Student: How does a nanobody grip a surface where acidic and basic side chains sit beside exposed hydrophobic ones? The target is an EVE domain-containing protein from Trebonia sp.

Target sequence: MADWIFQGNRRHYDLDAAVTASREHWWGTPRYRDRMAFGDRVWLQIVGPKDPGIYYAATIVSETYEHPVQPSDPAHFRWRTDIRFDYRIRPPLLRSELLEDVQLGSFRPFRGFQGSNAPVPPDVAAALAARAAPRLDPLPR

Starting nanobody: QVQLVESGGGLVQAGGSLRLSCAASGSISSFDAAGWYRQAPGKQRELVAAITNYGQIYYADSVKGRFTLSRDNAKNTVYLQMNSLKPEDTAVYYCNVRTFFTYWGQGTQVTVSS

Modelled complex:
Amino acid sequence: MADWIFQGNRRHYDLDAAVTASREHWWGTPRYRDRMAFGDRVWLQIVGPKDPGIYYAATIVSETYEHPVQPSDPAHFRWRTDIRFDYRIRPPLLRSELLEDVQLGSFRPFRGFQGSNAPVPPDVAAALAARAAPRLDPLPR
Amino acid sequence: QVQLVESGGGLVQAGGSLRLSCAASGSISSFDAAGWYRQAPGKQRELVAAITNYGQIYYADSVKGRFTLSRDNAKNTVYLQMNSLKPEDTAVYYCNVRTFFTYWGQGTQVTVSS
């Protein structure tokens, strides 16, 4: 069982409202398709200028699958993985906090990365979980 | 903290059956996912079957129709019924439970002789 960062930008999309409306969402995941598995942990990272950081924890609930894309869609939407949001992290683990932490601060993907998904090494995942544990706000089932 | 106790492994002839059990102990109030992984010598660990807290179930293609995952919520136990066993099912089987934290069993050996 592994841990992943899935990331998104808050441009015109209210993630909090979307998660409140439904616990299950798909994510564009073109990389690591043969390494991600049902039951893996997802750390949902928000990138962009306003309060970037880790806002949610979720579980992978499908294999990665191919889905038709429209001409106007980003190419990475062709490969999708379904996730179920389990916890809101309140307050979120902001990038500034993550980068200042002795165990977490050297993990480059917390600064943002090219693409939508990245693996989290086990030692980083353990430290991230320990840091997030007192902030967990379980989402309604 | 959660402790996992696996049982039910052993030696069986091809075509036979085994039932693996994974009993969770300690302070478990709920889980996000639970299931079984296996690792054969010289191979990577692979997901065999898993269930979410909403009852969604996954089976690897290699075991579909032969293995059945179930749970007994009253006993905090997850079961893997393995029927029509083949020599290629020989592996160490690991129980895995994800609350917010990840827990692994110690592994139980399954050996299928031809």
């Amino acid at each position: 069982m592994a841990d992943w960062i899935f990331q998104g930008n808050r441009r015109h999309y209210d993630l909090d409202a979307a998660v409140t409306a439904s616990r299950e969402h798909w994510w564009g995941t073109p990389r690591y398709r043969d390494r991600m598995a049902f039951g893996d942990r997802v750390w949902l990272q928000i990138v962009g200028p306003k309060d970037p950081g880790i806002y949610y924890a979720a579980t992978i609930v499908s294999e990665t699958y191919e889905h038709p894309v429209q001409p106007s869609d980003p190419a990475h939407f062709r490969w999708r993985t379904d996730i179920r949001f389990d916890y809101r992290i309140r307050p979120p683990l902001l990038r500034s906090e993550l980068l200042e932490d002795v165990q977490l601060g050297s993990f480059r993907p917390f600064r943002g990365f090219q693409g939508s998904n990245a693996p989290v090494p086990p030692d980083v995942a353990a430290a991230l979980a320990a840091r997030a544990a007192p902030r967990l706000d379980p989402l309604p089932r | 903290q959660v402790q996992l106790v696996e049982s039910g492994g052993g030696l069986v002839q091809a075509g036979g059956s085994l039932r693996l059990s994974c009993a969770a102990s300690g302070s478990i109030s709920s889980f996000d996912a639970a299931g079984w992984y296996r690792q054969a010598p010289g191979k990577q660990r692979e997901l065999v079957a898993a269930i979410t807290n909403y009852g969604q179930i996954y089976y690897a293609d290699s075991v579909k129709g032969r293995f059945t995952l179930s749970r007994d919520n009253a006993k905090n136990t997850v079961y893997l019924q393995m029927n029509s066993l083949k020599p290629e099912d020989t592996a160490v089987y690991y129980c895995n439970v994800r609350t917010f934290f990840t827990y692994w069993g110690q592994g139980t050996q399954v050996t299928v002789s031809s």

Tutor: It has to bury nonpolar surface without leaving charges stranded. None of these binders has been made or assayed, so all structures and binding effects are predictions. Numbering runs sequentially along each chain, with no antibody scheme. Every mutation is in the binder and is judged against the template, the leading design so far.

Student: What does N53->S/R98->D/T102->Q do to the starting design?

Tutor: Predicted affinity decreases sharply, and no reliable pose emerges. In CDR3, R98 lies against target M1 and R41 and pairs with target D3, which aspartate might repel. N53, touching target R141, and T102, with no stable contact, change too, so the cause is uncertain.

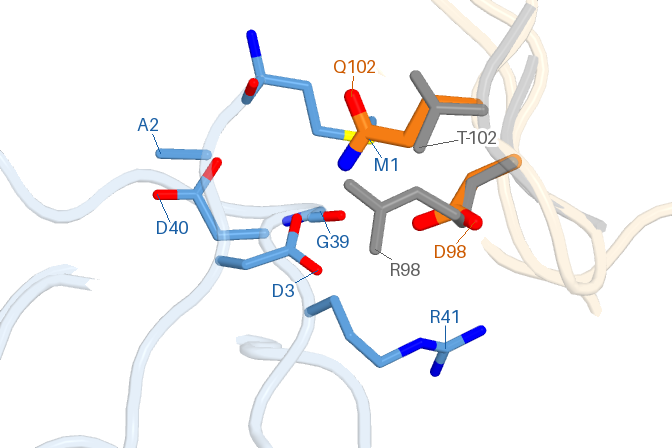
R98->D and T102->Q overlaid on the template's pose near target M1, D3 and R41, with old side chains gray, new ones orange and target residues blue. The close-ups each come from a single predicted structure, whose polar contacts are dashed; the text counts only contacts that most of the models share.

Student: And D32->E/Y54->D/Q56->R?

Tutor: The modelled interaction gets stronger, making this the template. In CDR2, D54 trades tyrosine's packing for a salt bridge with target R84, and R56 turns a hydrogen bond to target E24 into a salt bridge while resting on target F38 and V61. In CDR1, E32 keeps the bridge to target R41 but loses contact with Y87. Complementary charges plausibly help, though no mutation is isolated.

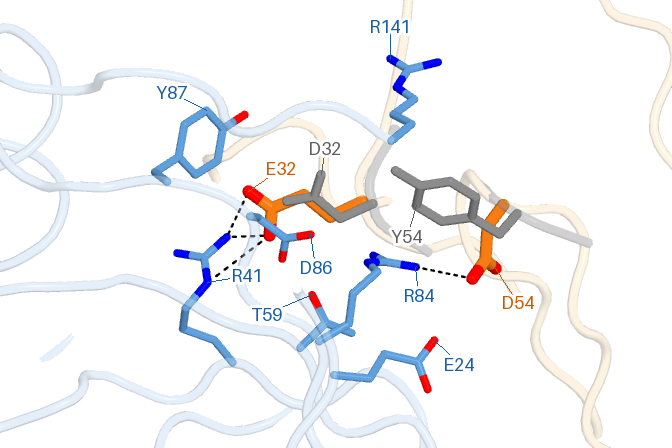
D32->E and Y54->D with target E24, R41, R84 and Y87.

Student: What about A34->W/T52->M/R98->Y?

Tutor: It scores far below the template, with no dependable pose. Tyrosine cannot reproduce R98's salt bridge to target D3. Tryptophan may crowd a position that only grazed target M1, and methionine may disturb T52's fit against target F38.

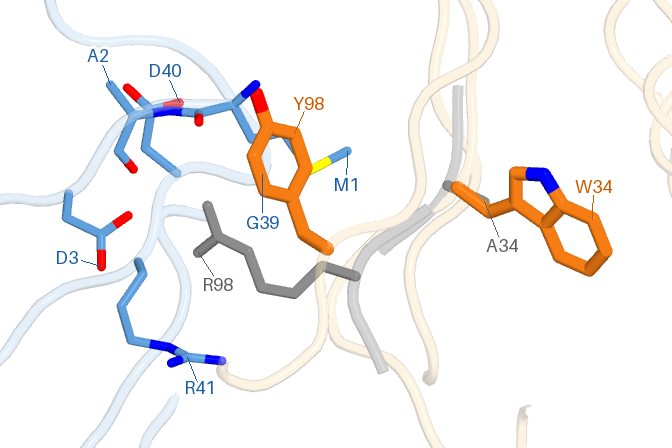
R98->Y and A34->W overlaid on the template's pose near target M1, D3 and R41.

Student: How does R56->L/R98->K/F101->I/T102->F fare?

Tutor: It underperforms badly in silico, and its placement is unresolved. Leucine cannot pair with target E24, and isoleucine removes the ring lying on target A129 and A133. Lysine preserves the charge at 98, but its own effect is hidden among the others.

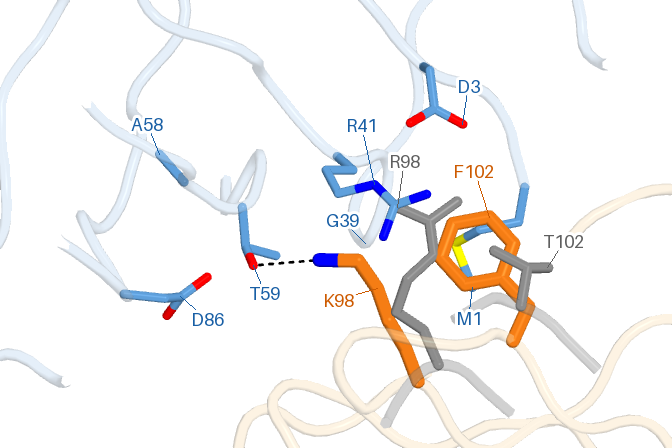
R98->K and T102->F with target M1, D3 and R41.

Student: S30->G/G35->L/R56->W/F101->V?

Tutor: The set is predicted to be strongly deleterious, with no trustworthy pose. The charge facing target E24 and the ring at 101 both go again. In CDR1, S30 had no regular partner and G35 only brushed target M1, so their contacts explain little.

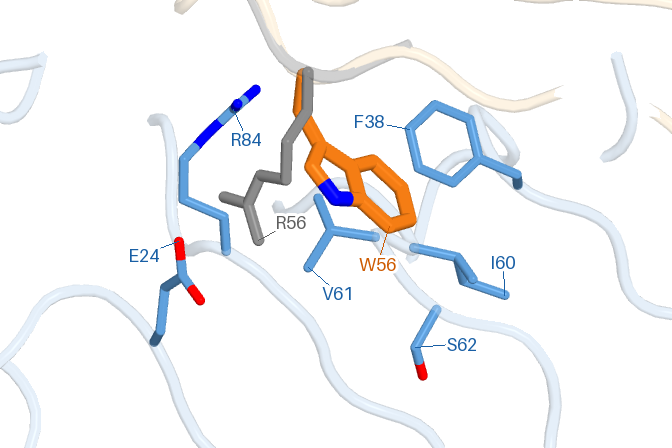
R56->W overlaid on the template's pose near target E24, F38 and V61.

Student: What happens with D54->P/Y58->P/F100->V/F101->L?

Tutor: Predicted affinity falls steeply, leaving the pose uncertain. The template's F100 nestles among target R41, W43, Y87, A129, A132, A133 and L136, a pocket valine probably cannot fill. The prolines remove D54's salt bridge and Y58's packing on target F38 and E63, and may distort CDR2.

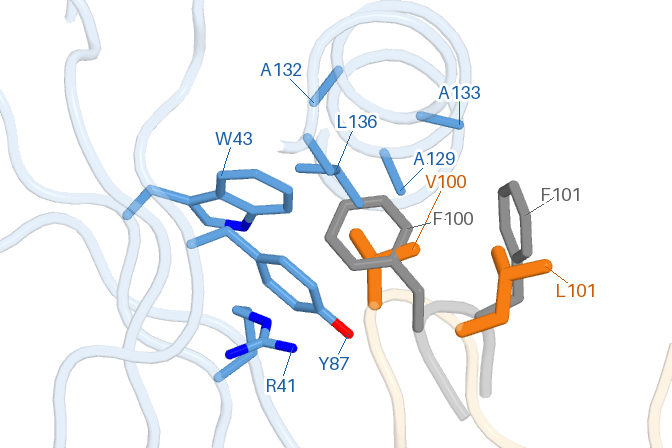
F100->V and F101->L with target W43, Y87, A129, A133 and L136.

Student: And A34->L/G35->P?

Tutor: The modelled interaction gets much weaker. Both positions lose their faint touch on target M1, and binder A33 and N96 lose contacts with it too. Other contacts appear, so the interface hardly explains the drop. These residues may instead matter for the nanobody's fold.

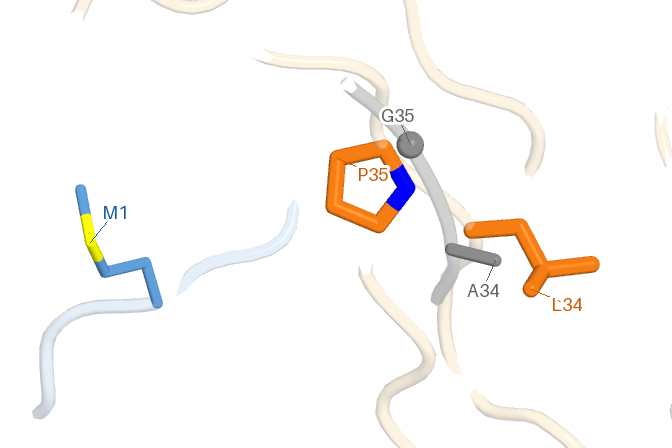
G35->P and A34->L with target M1.

Student: What of S30->G/A33->V/N53->S/T99->V?

Tutor: This variant scores above the template and replaces it. Position 33 moves from target M1 to G39, where the absent side chain may leave room for valine. S53 gives up a hydrogen bond to target R84, V99 skims target Y87, and G30 has no stable partner. Binder E32 gains a backbone hydrogen bond to target R84, and R56 one to target V61's backbone. The loops may settle better, but the credit is shared.

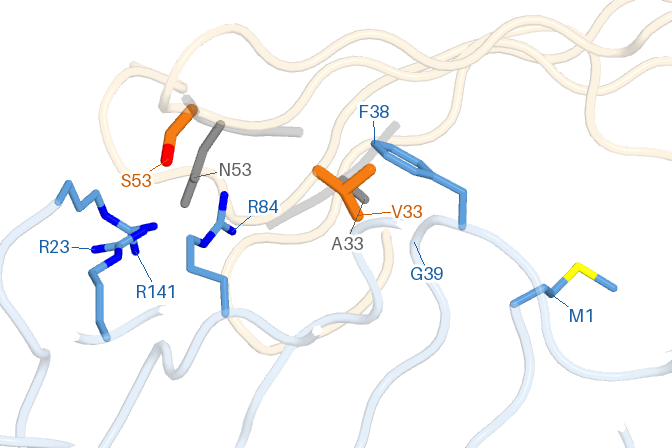
A33->V and N53->S with target M1, G39, R84 and R141.

Student: How about S53->V/F100->L/F101->Y?

Tutor: Predicted affinity decreases greatly. L100 holds no stable contact in phenylalanine's pocket, Y101 shifts from target A129 and A133 to A129 and A130, and V53 loses serine's light contacts. Hydrophobicity alone seems insufficient at 100.

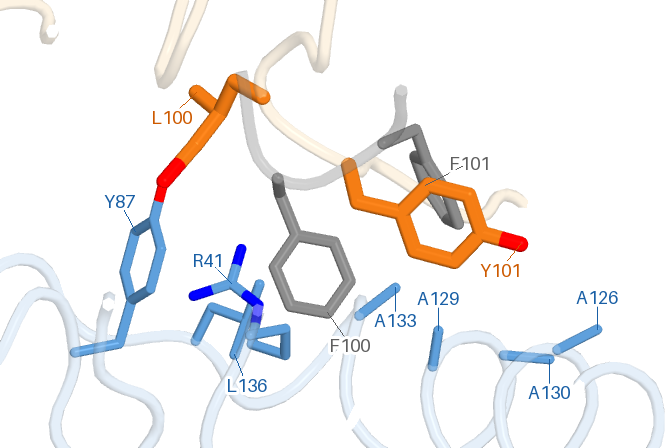
F100->L and F101->Y with target Y87, A129, A130 and A133.

Student: V33->R/T52->K/F100->I?

Tutor: It scores far below the template and finds no convincing pose. Long cations replace small residues against target G39, F38 and R84, possibly bringing crowding and repulsion. Isoleucine also lacks F100's flat ring.

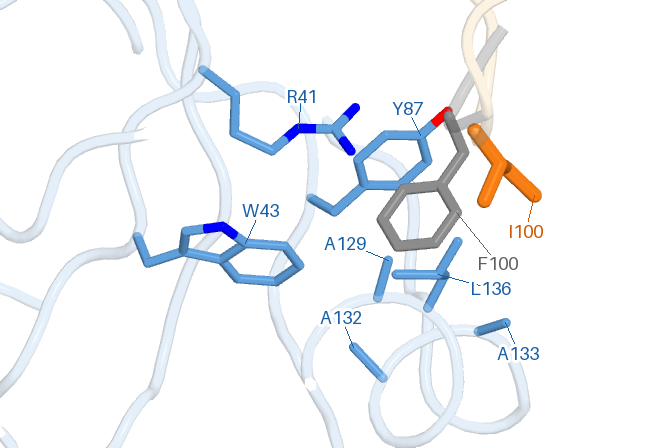
F100->I overlaid on the template's pose near target W43, Y87 and L136.

Student: What does E32->P/R56->L/Y58->W give?

Tutor: A much weaker modelled interaction, without a settled pose. The template's E32 pairs with target R41 and hydrogen-bonds to target R84 and Y87, whereas proline offers neither charge nor backbone NH. Leucine forfeits the bridge to target E24, and tryptophan's fit against target F38 remains unknown.

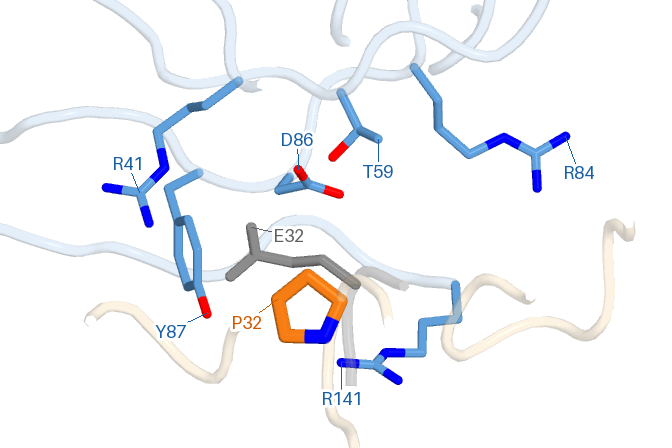
E32->P with target R41, R84, D86 and Y87.

Student: And G30->A/E32->S/F100->D?

Tutor: These are predicted to be highly deleterious together, and the pose is unreliable. G30 had no lasting contact, but serine cannot form E32's salt bridge to target R41, and aspartate at 100 would probably pay heavily to shed water in a largely nonpolar pocket.

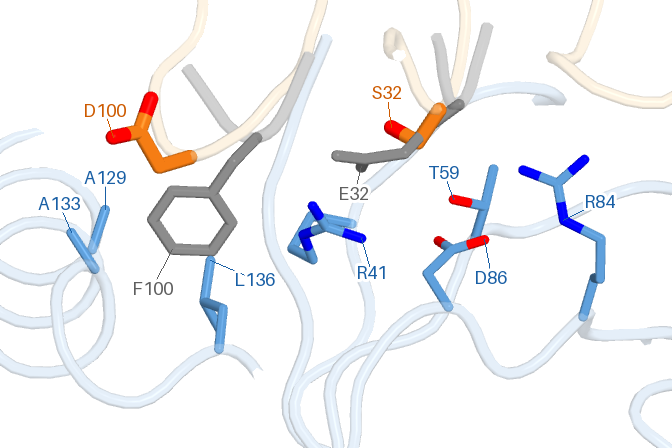
F100->D and E32->S with target R41, D86, A133 and L136.

Student: What about V99->L/F100->G?

Tutor: It underperforms in silico. L99 grazes target Y87 as valine did. G100 keeps the backbone hydrogen bond to target R41 but loses all the ring's packing, which likely accounts for the decline. The contacts don't explain why this loss is milder than in other variants altering F100.

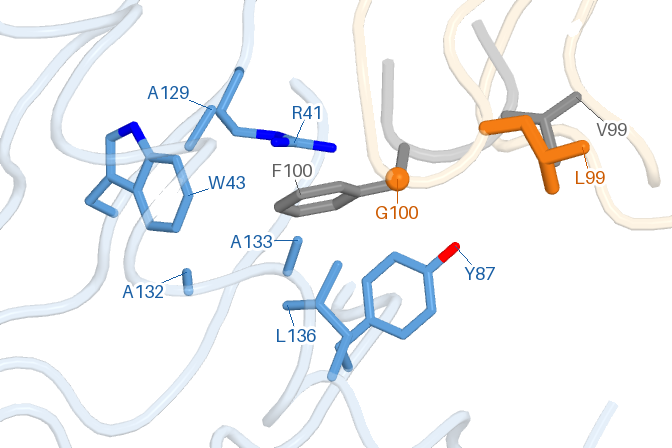
F100->G and V99->L with target R41, W43, Y87 and L136.

Student: R56->I/F100->L/F101->L?

Tutor: Predicted affinity drops a long way. I56 still lies on target F38 and V61 but cannot pair with E24. L100 reaches target A129, A133 and L136 while missing R41, W43 and Y87, and L101 only brushes target A126 and A129. Aliphatic side chains appear to do just part of each job.

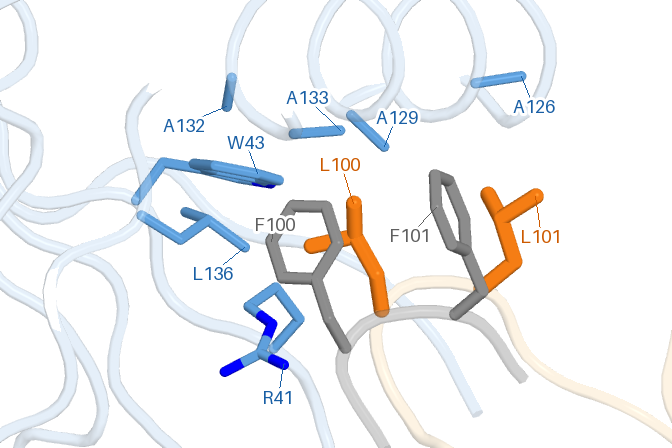
F100->L and F101->L with target W43, A129, A133 and L136.

Student: How does A50->S/F101->D compare?

Tutor: It scores far below the template. S50 keeps alanine's contact with target F38, whereas D101 loses the packing on target A129 and A133. That points toward 101, since alanine methyl groups offer a carboxylate nothing, although binder Y37, R98 and F100 also shed contacts.

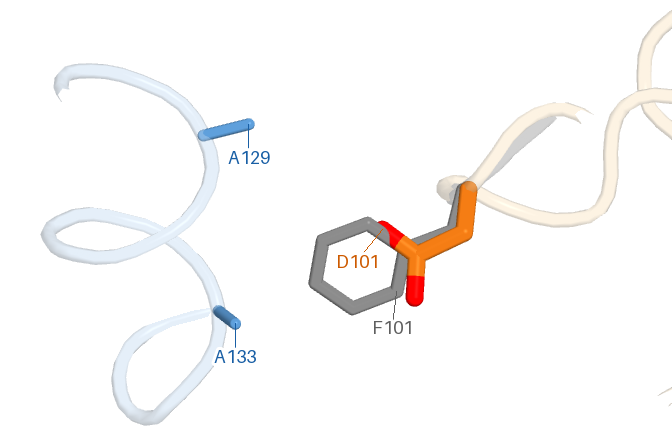
F101->D with target A129 and A133.

Student: And F31->Y/V33->N/F100->M?

Tutor: The modelled interaction weakens greatly, and no clear pose forms. F31 had no steady partner. Asparagine puts a polar group where valine met target G39, and flexible methionine may fill F100's pocket less well than a rigid ring.

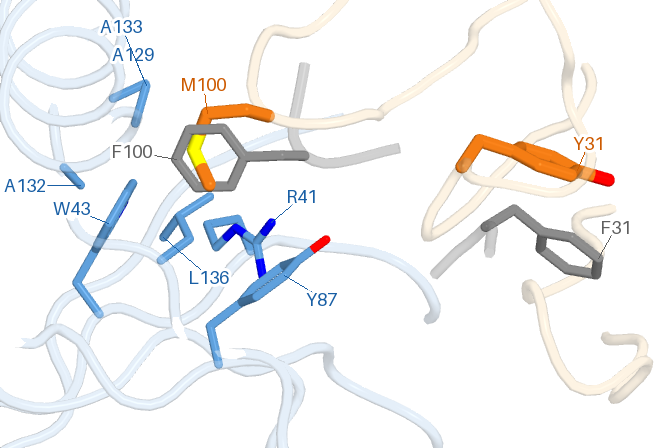
F100->M and F31->Y with target W43, Y87 and L136.

Student: What does R56->K/T102->P do?

Tutor: It outperforms the template in silico and is carried forward. K56 retains the salt bridge to target E24 and the packing on F38 and V61, though not the hydrogen bond to V61. P102 lightly touches target M1, where threonine had no stable contact. The contacts don't explain the gain, but proline might stiffen CDR3.

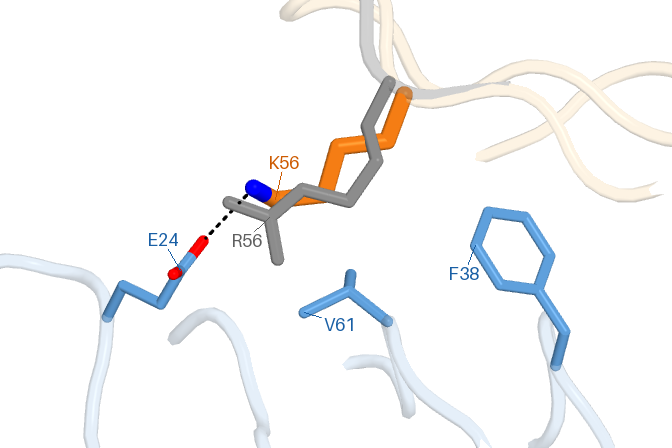
R56->K with target E24, F38 and V61.

Student: And E32->D/F100->E?

Tutor: Predicted affinity decreases markedly. D32 keeps glutamate's contacts and adds a salt bridge to target R141, while E100 retains only target L136 from the pocket. The charge at 100 is therefore the likelier cause.

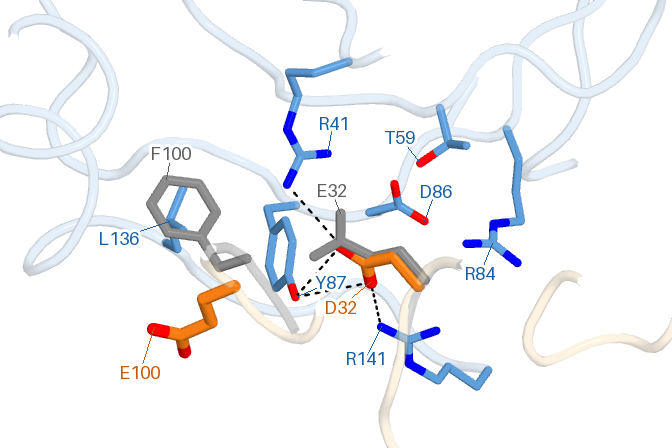
E32->D and F100->E with target R41, Y87, L136 and R141.

Student: So which design comes out on top?

Tutor: The one carrying S30->G/D32->E/A33->V/N53->S/Y54->D/Q56->K/T99->V/T102->P. It scores far above the start, with a confidently predicted interface.

Final sequence: QVQLVESGGGLVQAGGSLRLSCAASGSISGFEVAGWYRQAPGKQRELVAAITSDGKIYYADSVKGRFTLSRDNAKNTVYLQMNSLKPEDTAVYYCNVRVFFPYWGQGTQVTVSS

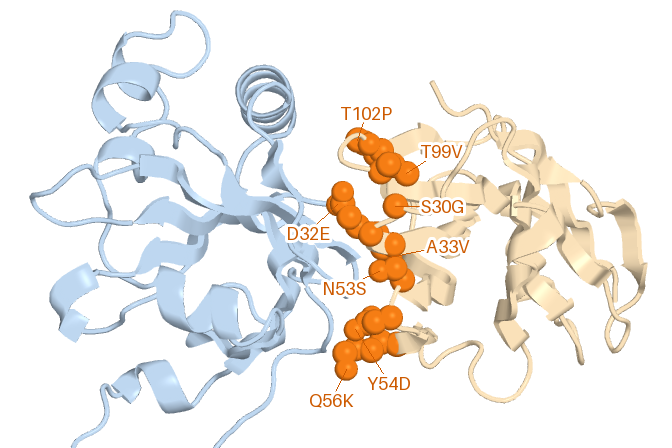
The final complex, with the target pale blue, the binder pale orange and side chains that differ from the start as orange spheres.

Student: What does this target want from a binder?

Tutor: The predictions favor phenylalanine at binder position 100, in the pocket by target W43, Y87 and L136, and at 101, over target A129 and A133. Around them they favor matched charges: an acid at 32 for target R41, aspartate at 54 for target R84, and lysine or arginine at 56 for target E24. Binder L47, A50, T52 and Y58 cover target F38, V33 meets target G39, and R98 lies on target M1 while hydrogen-bonding to G39 and T59.

Because mutations come in groups, each preference is an inference. The predictions argue against replacing either phenylalanine, especially with an acid, against losing the charge at 32 or 56, and against substituting R98 or enlarging 34 and 35.